What makes an antibody Fv a better binder for a Microbacterium LysR-family regulator?

The residue to look at first on this target is an arginine on the exposed face of a helix. It carries a positive charge, yet its surroundings are mixed: small alanines and leucines on one side, glutamates on the other. A binder therefore has to offer greasy surface and well-placed charge within a few residues of each other. The target is a LysR family transcriptional regulator from Microbacterium, a member of a large family of bacterial proteins that control gene expression. The binder is an antibody Fv, a heavy and a light variable domain. All the structures and outcomes below were computed; none was measured in a lab.

Target sequence: MPITLSTLQTFVAVVEHGSVIGASRACGYSPAAVSRQMSSLSLSLGVTLFVPQGRSIRPSEKALLLAARARVLLQEAESFDAYARALPGRLDDEGR
Starting design, heavy then light: VH: QVQLQQSGAELVKPGASVKLSCKASGYTSKVFYINWVRQRPEQGLEWIGWILTGDGLIQYNEKFKGKATLTTDTSSSTAYMQLSRLTSEDSAVYFCARGPGLIIAAYWGQGTLVTVSA VL: DIVMTQSPATLSVTPGDRVSLSCRASQSVSDKLHWYQQKSHESPRLLIKYADQLESGIPSRFSGSGSGSDFTLSINSVEPEDVGVYYCQNDRLVPITFGAGTKLELK

Structure prediction before any mutation:
């Protein structure tokens, strides 16, 4: 199953907040849904992404490497959206 | 405890290059972000870019591409920033910073003053 | 670029006052907004992360609120040691940007 941008957004949020609950607030998914997304992503990639730290979690070193790239991908997706939304105006101006 | 030790003050002439260093200690992980931030006299903070120590991934502020070059030496836990073709507009304090998260800067170096004088 | 607009530029206070500092983003940064304090001749210090999460070791008189594009840093009883410049930081999109700062000074 291909990795979705939604899963990458959730993944980055978990890394940045250091918690499933913090990511749940940031992304608007339930904590259970966030946990399932992270388990599915971990299995799909074949890597351990998070390890327990007391009552919280911390990202593995591989998760930190992956999260940096996920952040770049998400920024490019946002750039694509901005470009696409500008096209109707440009086409209206040029192709009328 | 986490510490970032920056190299000493630099006095250089216009057109020169300088390489600043930021040595990290007290960390348990080999993978973390080092951000570089400029503060010109009587002015606020400008983000230059970050470098990921584990594999050297970099993201620059476009404003600083061609001016700043970020590198790391994992064997010495040191991050570097080279500033090229300096002008008086580059005179500033340069900070390195790292946090427990990806980009949040909870730990700051003491800053390195760079003075570009004719 | 996301422009961070801080107001007021300068805030003169008396110890014990409750104060609020405003930060507005030119577009949504969701909760990816951080606050720093910089005292004279010092490095910045992280106060609040993700809009409302108090950093470890920061006095409880500091608090943050807001989301999206409007954010507030509050100090519920200002102390003399709180003098300095306060910056908000966008952490949603590159380039990472800071506001111009609010200078907090004693009357």
């Amino acid at each position: 199953m291909p990795i979705t941008l939604s899963t990458l957004q959730t993944f980055v949020a978990v890394v940045e907040h250091g918690s499933v609950i913090g990511a749940s607030r940031a992304c608007g998914y339930s904590p259970a849904a966030v946990s399932r997304q992270m388990s599915s992503l971990s299995l799909s990639l074949g890597v351990t992404l998070f390890v327990p730290q007391g009552r919280s979690i911390r990202p593995s070193e591989k998760a930190l490497l992956l999260a940096a790239r996920a952040r770049v991908l998400l920024q490019e997706a946002e750039s694509f959206d901005a470009y696409a939304r500008a096209l109707p105006g440009r086409l209206d101006d040029e192709g009328r | 405890q986490v510490q970032l030790q920056q190299s000493g003050a630099e006095l250089v002439k216009p057109g020169a290059s300088v390489k600043l260093s930021c040595k990290a200690s007290g960390y348990t992980s080999k993978v973390f972000y080092i951000n570089w931030v400029r503060q010109r006299p009587e002015q606020g903070l400008e983000w230059i870019g970050w470098i990921l120590t584990g594999d050297g991934l970099i993201q620059y502020n476009e404003k600083f591409k061609g001016k700043a070059t970020l590198t790391t030496d994992t064997s010495s836990s040191t991050a570097y920033m080279q500033l090229s073709r300096l002008t008086s507009e580059d005179s500033a304090v340069y900070f390195c910073a790292r946090g427990p998260g990806l980009i949040i800067a909870a730990y700051w170096g003491q800053g390195t003053l760079v003075t570009v004088s004719a | 670029d996301i422009v961070m607009t801080q107001s007021p530029a300068t805030l003169s206070v008396t110890p014990g006052d409750r104060v609020s500092l405003s930060c507005r983003a030119s577009q949504s940064v969701s909760d990816k907004l951080h606050w720093y304090q910089q005292k004279s001749h010092e490095s910045p210090r992280l106060l609040i992360k993700y809009a409302d999460q108090l950093e470890s070791g920061i006095p409880s008189r500091f608090s943050g609120s807001g989301s999206g594009s409007d954010f507030t840093l509050s100090i519920n009883s200002v102390e003399p040691e709180d003098v300095g410049v306060y910056y908000c930081q966008n952490d949603r999109l590159v380039p990472i940007t800071f506001g111009a700062g609010t200078k907090l000074e004693l009357k």

Residues are numbered sequentially along each chain, so these are not standard antibody numbers. The arginine is target R71. In the starting model, light D91 (CDR-L3) formed a salt bridge with it and heavy I103 (CDR-H3) rested against it. Heavy V31, Y33, L52 and L57, from CDR-H1 and CDR-H2, covered target L64, L65 and A68, while heavy D55 paired with target R69. Light R92 paired with target E78, and heavy L102 sat against target V15, E16 and A67. Each step below was applied to the incumbent, the best design so far, and was kept only if it was predicted to be better.

The first step combined three substitutions: heavy Y33R in CDR-H1, with light D91L and V94L in CDR-L3. Predicted binding was greatly reduced, so the incumbent stayed. Heavy Y33 had been lying against target A68, and R33 made only slight contact with target R71. Light L91 kept a backbone hydrogen bond to R71 but lost the salt bridge, while light L94 settled on target Q75. A likely reason is charge: the step removed an acid facing R71 and brought in another arginine nearby. The three effects can't be separated.

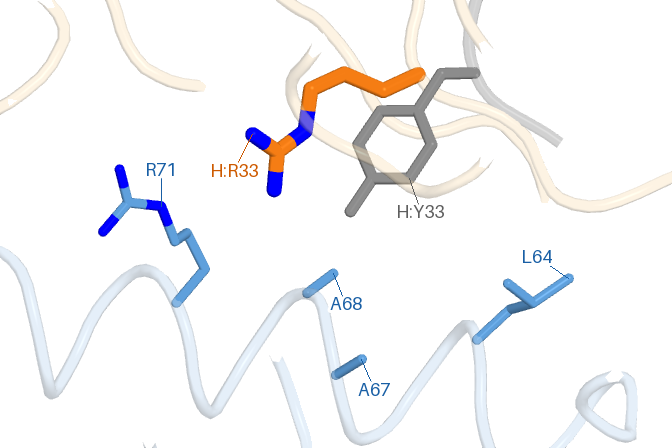
Heavy Y33R in close-up, with the old side chain in gray, the new one in orange and target L64, A67, A68 and R71 in blue. These views use one predicted model apiece and draw its polar contacts as dashes; the text follows the consensus of the predictions, so the two can differ.

Next came a single substitution in CDR-H2, heavy L57P. It scored below the incumbent and was dropped. P57 still touched target A68 and R69, as L57 had, so the direct contact survived. The losses were next door: heavy D55 no longer paired with target R69 or touched L65, and heavy L102 came away from V15. Proline restricts the backbone, which may have shifted the loop enough to cost D55 its partner.

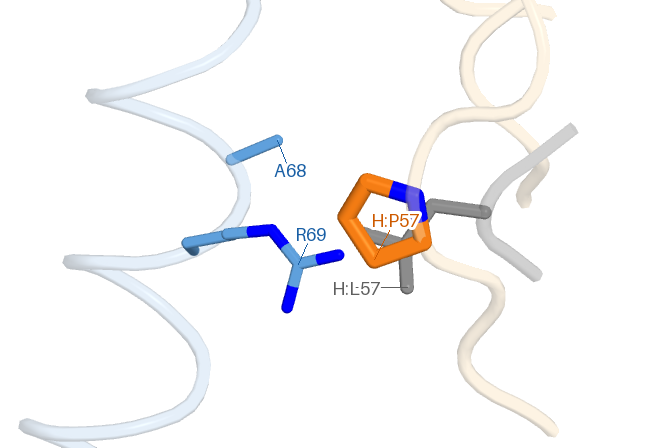
Heavy L57P in close-up, with target A68 and R69.

The third step joined heavy V31E and Y33T in CDR-H1 with light R92K in CDR-L3. The calculation disfavored it, and the incumbent was unchanged. Heavy V31 had rested on target E61, L64 and L65; E31 kept the two leucines but brought a negative charge up to E61. Heavy T33 lost the tyrosine's contact with A68, and heavy K30 lost its backbone hydrogen bond to E61. Light K92 held on to the salt bridge with E78, so the trouble more likely lay in the heavy chain, where repulsion between two acids is the simplest suspect.

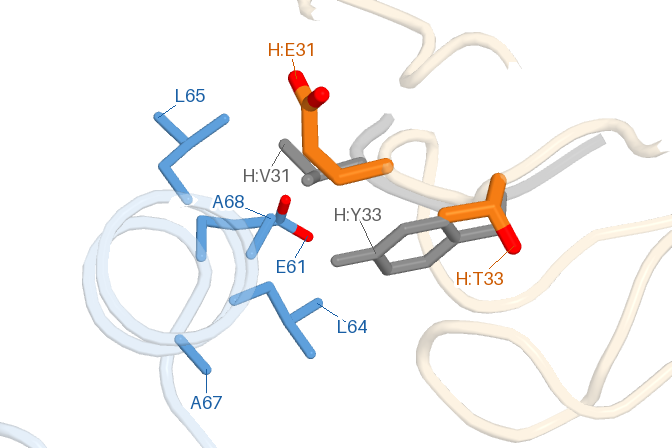
Heavy V31E and Y33T in close-up, with target E61, L64, L65, A67 and A68.

Another triple followed: heavy V31A, heavy L52I and light R92N. Predicted affinity was lower, and the design was set aside. Heavy A31 gained a backbone hydrogen bond to target E61 but lost touch with L64. Heavy I52 kept L65 and lost A68. Light N92 gave up both the salt bridge and the contact with E78. Heavy Y33 picked up a hydrogen bond to the backbone of A68, which evidently did not make up the difference. Less greasy coverage and one fewer charge pair would fit the result, though the shares are unknown.

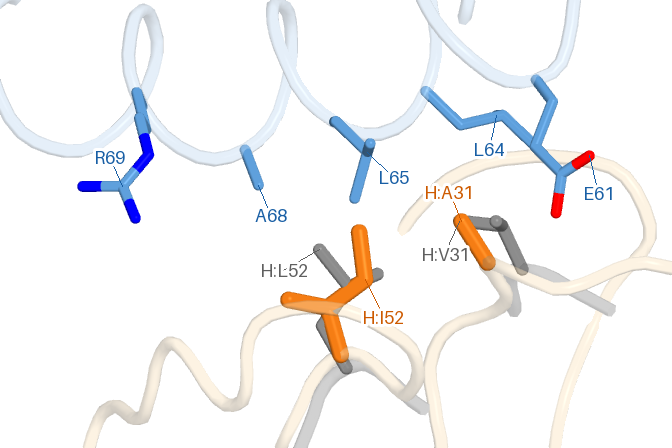
Heavy V31A and L52I in close-up, with target E61, L64, L65, A68 and R69.

In the fifth step, heavy V31A returned alongside heavy I103V in CDR-H3 and light L93R in CDR-L3. This one is expected to hurt, so it was not carried forward. Heavy A31 now touched E61 but neither leucine. Heavy V103 stayed against target R71 much as isoleucine had, and light R93 formed a new salt bridge with E78. Against that, heavy Q59 lost its hydrogen bond to Q75, heavy L102 left V15, and light D91 ended up near E16, another acid. Alanine's smaller side chain probably explains the lost leucine contacts, but not necessarily the whole outcome.

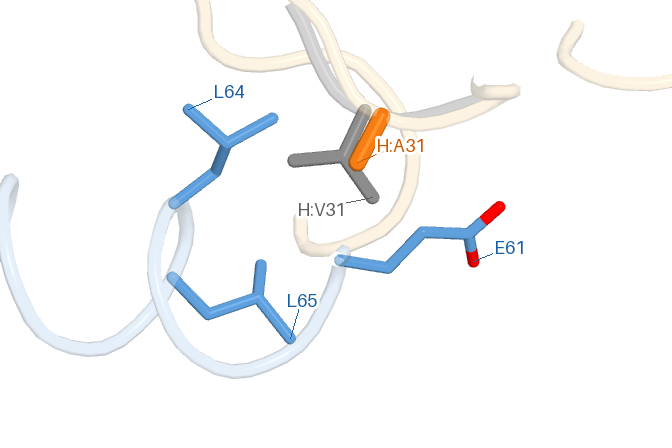
Heavy V31A in close-up, with target E61, L64 and L65.

The next step stayed in the light chain: K32Y in CDR-L1 and D52S in CDR-L2. It scored below the incumbent, which was retained. K32 had only grazed target E16, and Y32 made similarly light contact with A13, E16 and H17. The clearer change was at position 52, where aspartate had a salt bridge with target R25 and serine had no lasting contact. Serine is neutral and cannot replace that charge pair, a plausible reason for the drop, although K32Y was not tested alone.

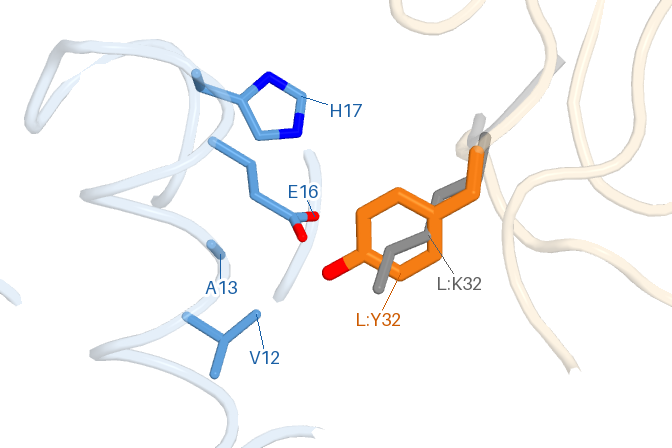
Light K32Y in close-up, with target V12, A13, E16 and H17.

Light V94A, in CDR-L3, was tried by itself. Predicted binding was essentially unchanged, and the incumbent was kept. Valine had made only marginal contact with target Q75, and so did alanine, while the neighboring light L93 moved onto Q75. With so little contact at stake, trimming this side chain probably had little to cost.

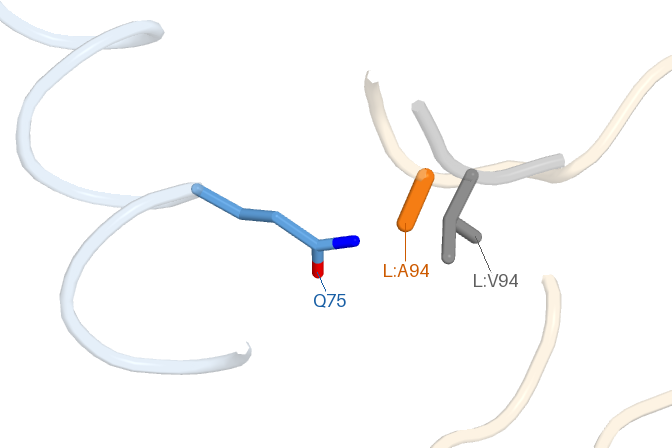
Light V94A in close-up, with target Q75.

The eighth step put together heavy S29Y in CDR-H1, heavy L102K in CDR-H3 and light D31N in CDR-L1. Predicted affinity was much lower, and the incumbent stood. The model did not settle on a reliable placement for this variant, so its new contacts can't be read. Before the change, heavy L102 lay against V15, E16 and A67, while S29 and light D31 made only slight contacts. Putting a charged lysine beside nonpolar V15 and A67 may have been unfavorable, even with E16 close by, but that remains a guess.

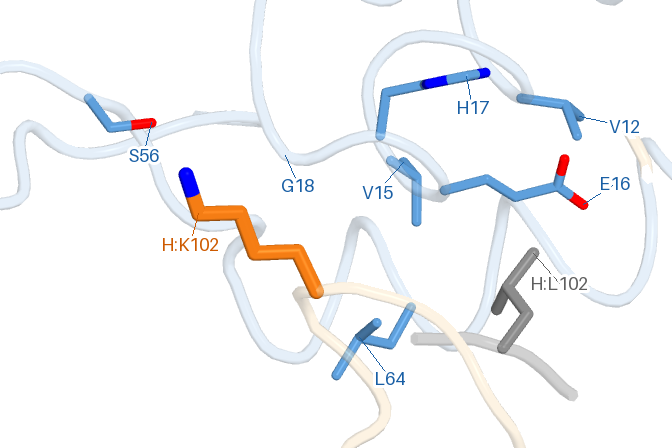
Heavy L102K in close-up, laid onto the earlier design's pose, with target V12, V15, E16, H17, G18, S56 and L64.

Heavy L52W, in CDR-H2, was then paired with light D91S in CDR-L3. The calculation strongly disfavored the pair, and it was discarded. Again the binding pose was too uncertain to interpret. What the incumbent had at these positions was clear: heavy L52 on target L65 and A68, and light D91 in a salt bridge with R71. Tryptophan is much bulkier than leucine and may not have fitted there, but the loss of the aspartate could be just as important.

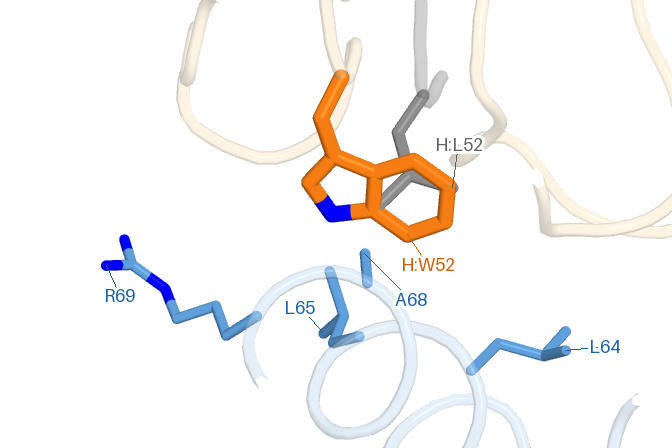
Heavy L52W in close-up, with target L64, L65, A68 and R69.

Step ten brought heavy L57R in CDR-H2, light Y50F in CDR-L2 and light V94H in CDR-L3. Predicted binding was reduced, leaving the incumbent in place. Heavy R57 sat against target R69, positive beside positive. Heavy D55 lost its salt bridge with that same R69, and heavy Q59 lost its hydrogen bond to Q75. Light F50 kept the tyrosine's contacts with E16 and H17, and light H94 still made only slight contact. Charge repulsion at R69 is the likeliest culprit.

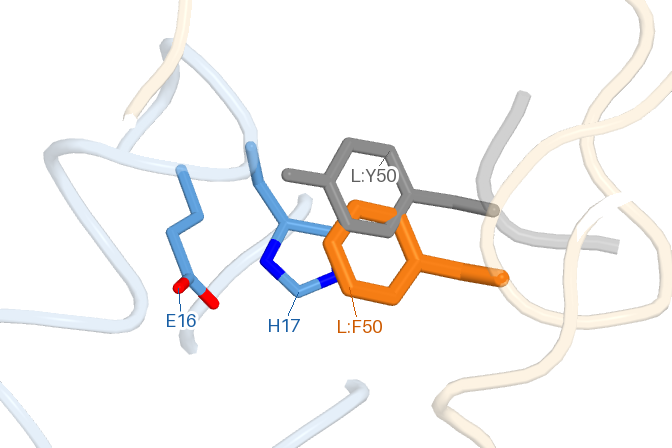
Light Y50F in close-up, with target E16 and H17.

After that came heavy K30T in CDR-H1 with heavy G101P and L102S in CDR-H3. The design scored above the incumbent and replaced it. T30 kept a hydrogen bond to target E61, now through its side chain rather than the backbone. P101 took up contact with V15, where glycine had made none, and S102 kept only the E16 part of leucine's former contacts. One reading is that the nonpolar contact moved from position 102 to 101, leaving a small polar residue by the glutamate. No single substitution can claim the gain.

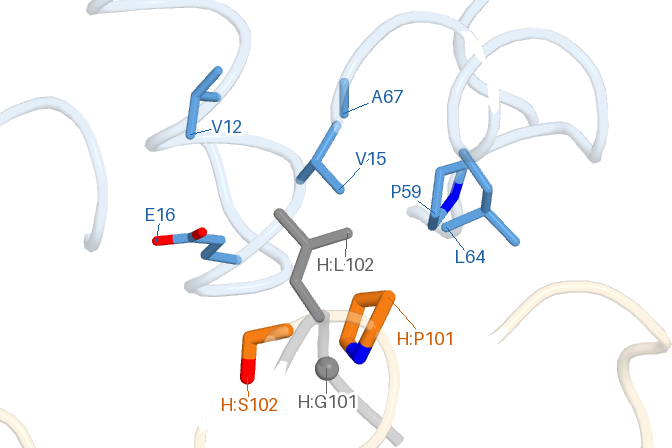
Heavy L102S and G101P in close-up, with target V12, V15, E16, P59, L64 and A67.

From this new incumbent, heavy I103P and A105M were made together, both in CDR-H3. The pair was favored by the calculation and became the incumbent in turn. P103 still rested on target R71, and M105, like the alanine before it, had no steady contact with the target. Light D91 even lost its backbone hydrogen bond to R71, though its salt bridge remained. The contacts do not explain the improvement; a stiffer loop from the added proline is one possibility.

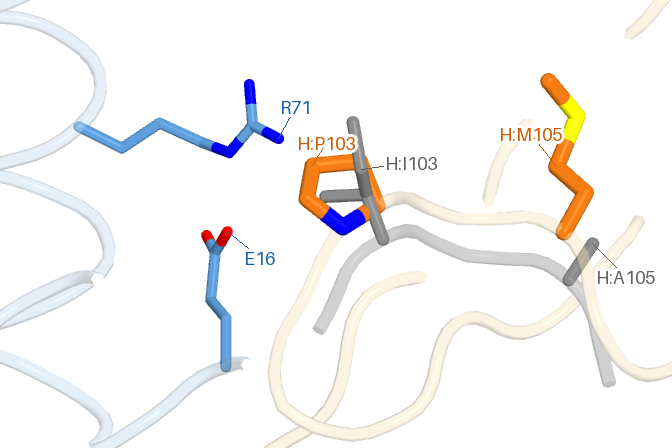
Heavy I103P and A105M in close-up, with target E16 and R71.

The following step reversed one earlier change, with heavy S102L, and added light Y50H and D91P. Predicted binding fell sharply, so the incumbent was untouched. Heavy L102 made only slight contact with E16 and R71, and did not regain V15 or A67. Light H50 touched E16 and H17 but lost tyrosine's hydrogen bond to E16. Light P91 made a backbone hydrogen bond to R71 in place of the salt bridge, and heavy W50 came off V72. Light K32 did gain a salt bridge with E16. Losing the negative charge opposite R71 is a reasonable partial explanation.

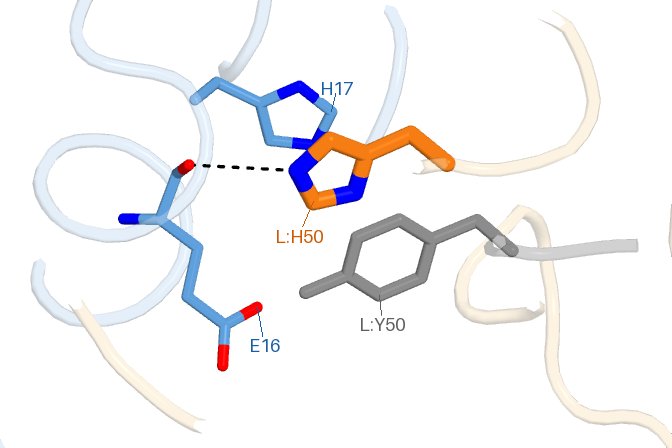
Light Y50H in close-up, with target E16 and H17.

Heavy P100Y, in CDR-H3, was tested alone. Predicted affinity was higher, and the variant became the incumbent. P100 had made no steady contact with the target, whereas Y100 lay against L64, and its neighbor P101 added contact with E16. A large aromatic side chain beside a leucine probably buries more nonpolar surface, and here the gain does belong to one substitution.

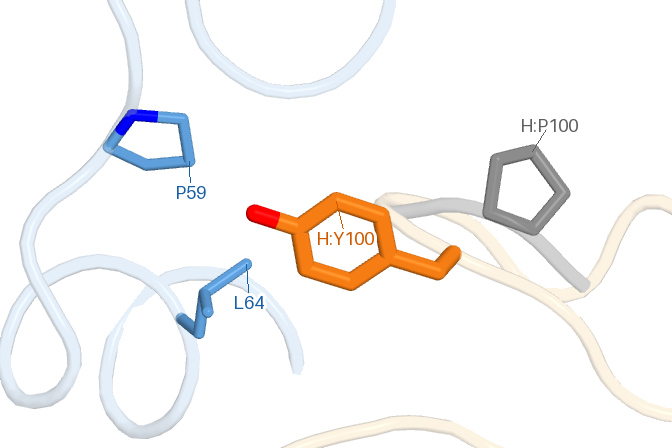
Heavy P100Y in close-up, with target P59 and L64.

The last step took in three light-chain substitutions: D31L in CDR-L1, Q53R in CDR-L2 and D91A in CDR-L3. It scored below the incumbent and was rejected. L31 made no steady contact, just like D31. R53 gained a hydrogen bond to target H17, light K32 a salt bridge with E78, and heavy Y33 a hydrogen bond to R71. Yet A91 had nothing to offer R71 where D91 had supplied a salt bridge. That lost charge pair may have outweighed the new contacts.

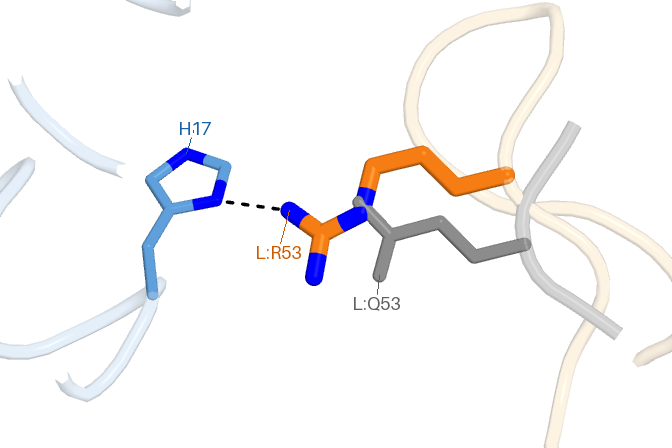
Light Q53R in close-up, with target H17.

The overall best was therefore the design carrying heavy P100Y on top of K30T, G101P, L102S, I103P and A105M. It is predicted to bind far better than the start, with a confidently modelled interface, and its light chain never changed.

Final design, heavy then light: VH: QVQLQQSGAELVKPGASVKLSCKASGYTSTVFYINWVRQRPEQGLEWIGWILTGDGLIQYNEKFKGKATLTTDTSSSTAYMQLSRLTSEDSAVYFCARGYPSPIMAYWGQGTLVTVSA VL: DIVMTQSPATLSVTPGDRVSLSCRASQSVSDKLHWYQQKSHESPRLLIKYADQLESGIPSRFSGSGSGSDFTLSINSVEPEDVGVYYCQNDRLVPITFGAGTKLELK

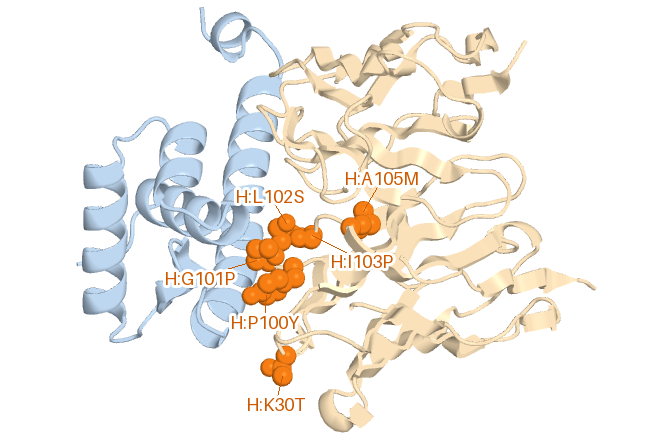
The whole final complex, with the target in pale blue, the binder in pale orange and the side chains that differ from the start shown as orange spheres.

So what does this target want from a binder? The predictions favor a nonpolar heavy-chain surface over target L64, L65 and A68, built from V31, Y33, L52 and L57. Every design that changed one of these was predicted to be worse, but only L57P was tested alone. Near E61, avoid an added acid; near R69, avoid an added base, and keep heavy D55 free to pair with it. In CDR-H3, an aromatic residue at 100 has the cleanest support. Proline at 101 and 103 and serine at 102 came in with favorable groups, so they are worth keeping without being individually proven. On the light chain, keep an acid at 91 for R71: leucine, serine, proline and alanine all appeared in weaker designs, though always with other changes. A positive residue at 92 suits E78, and tyrosine at 50 is the safer choice beside H17. Position 94 looks tolerant, at least of alanine, so it is a poor place to expect large gains.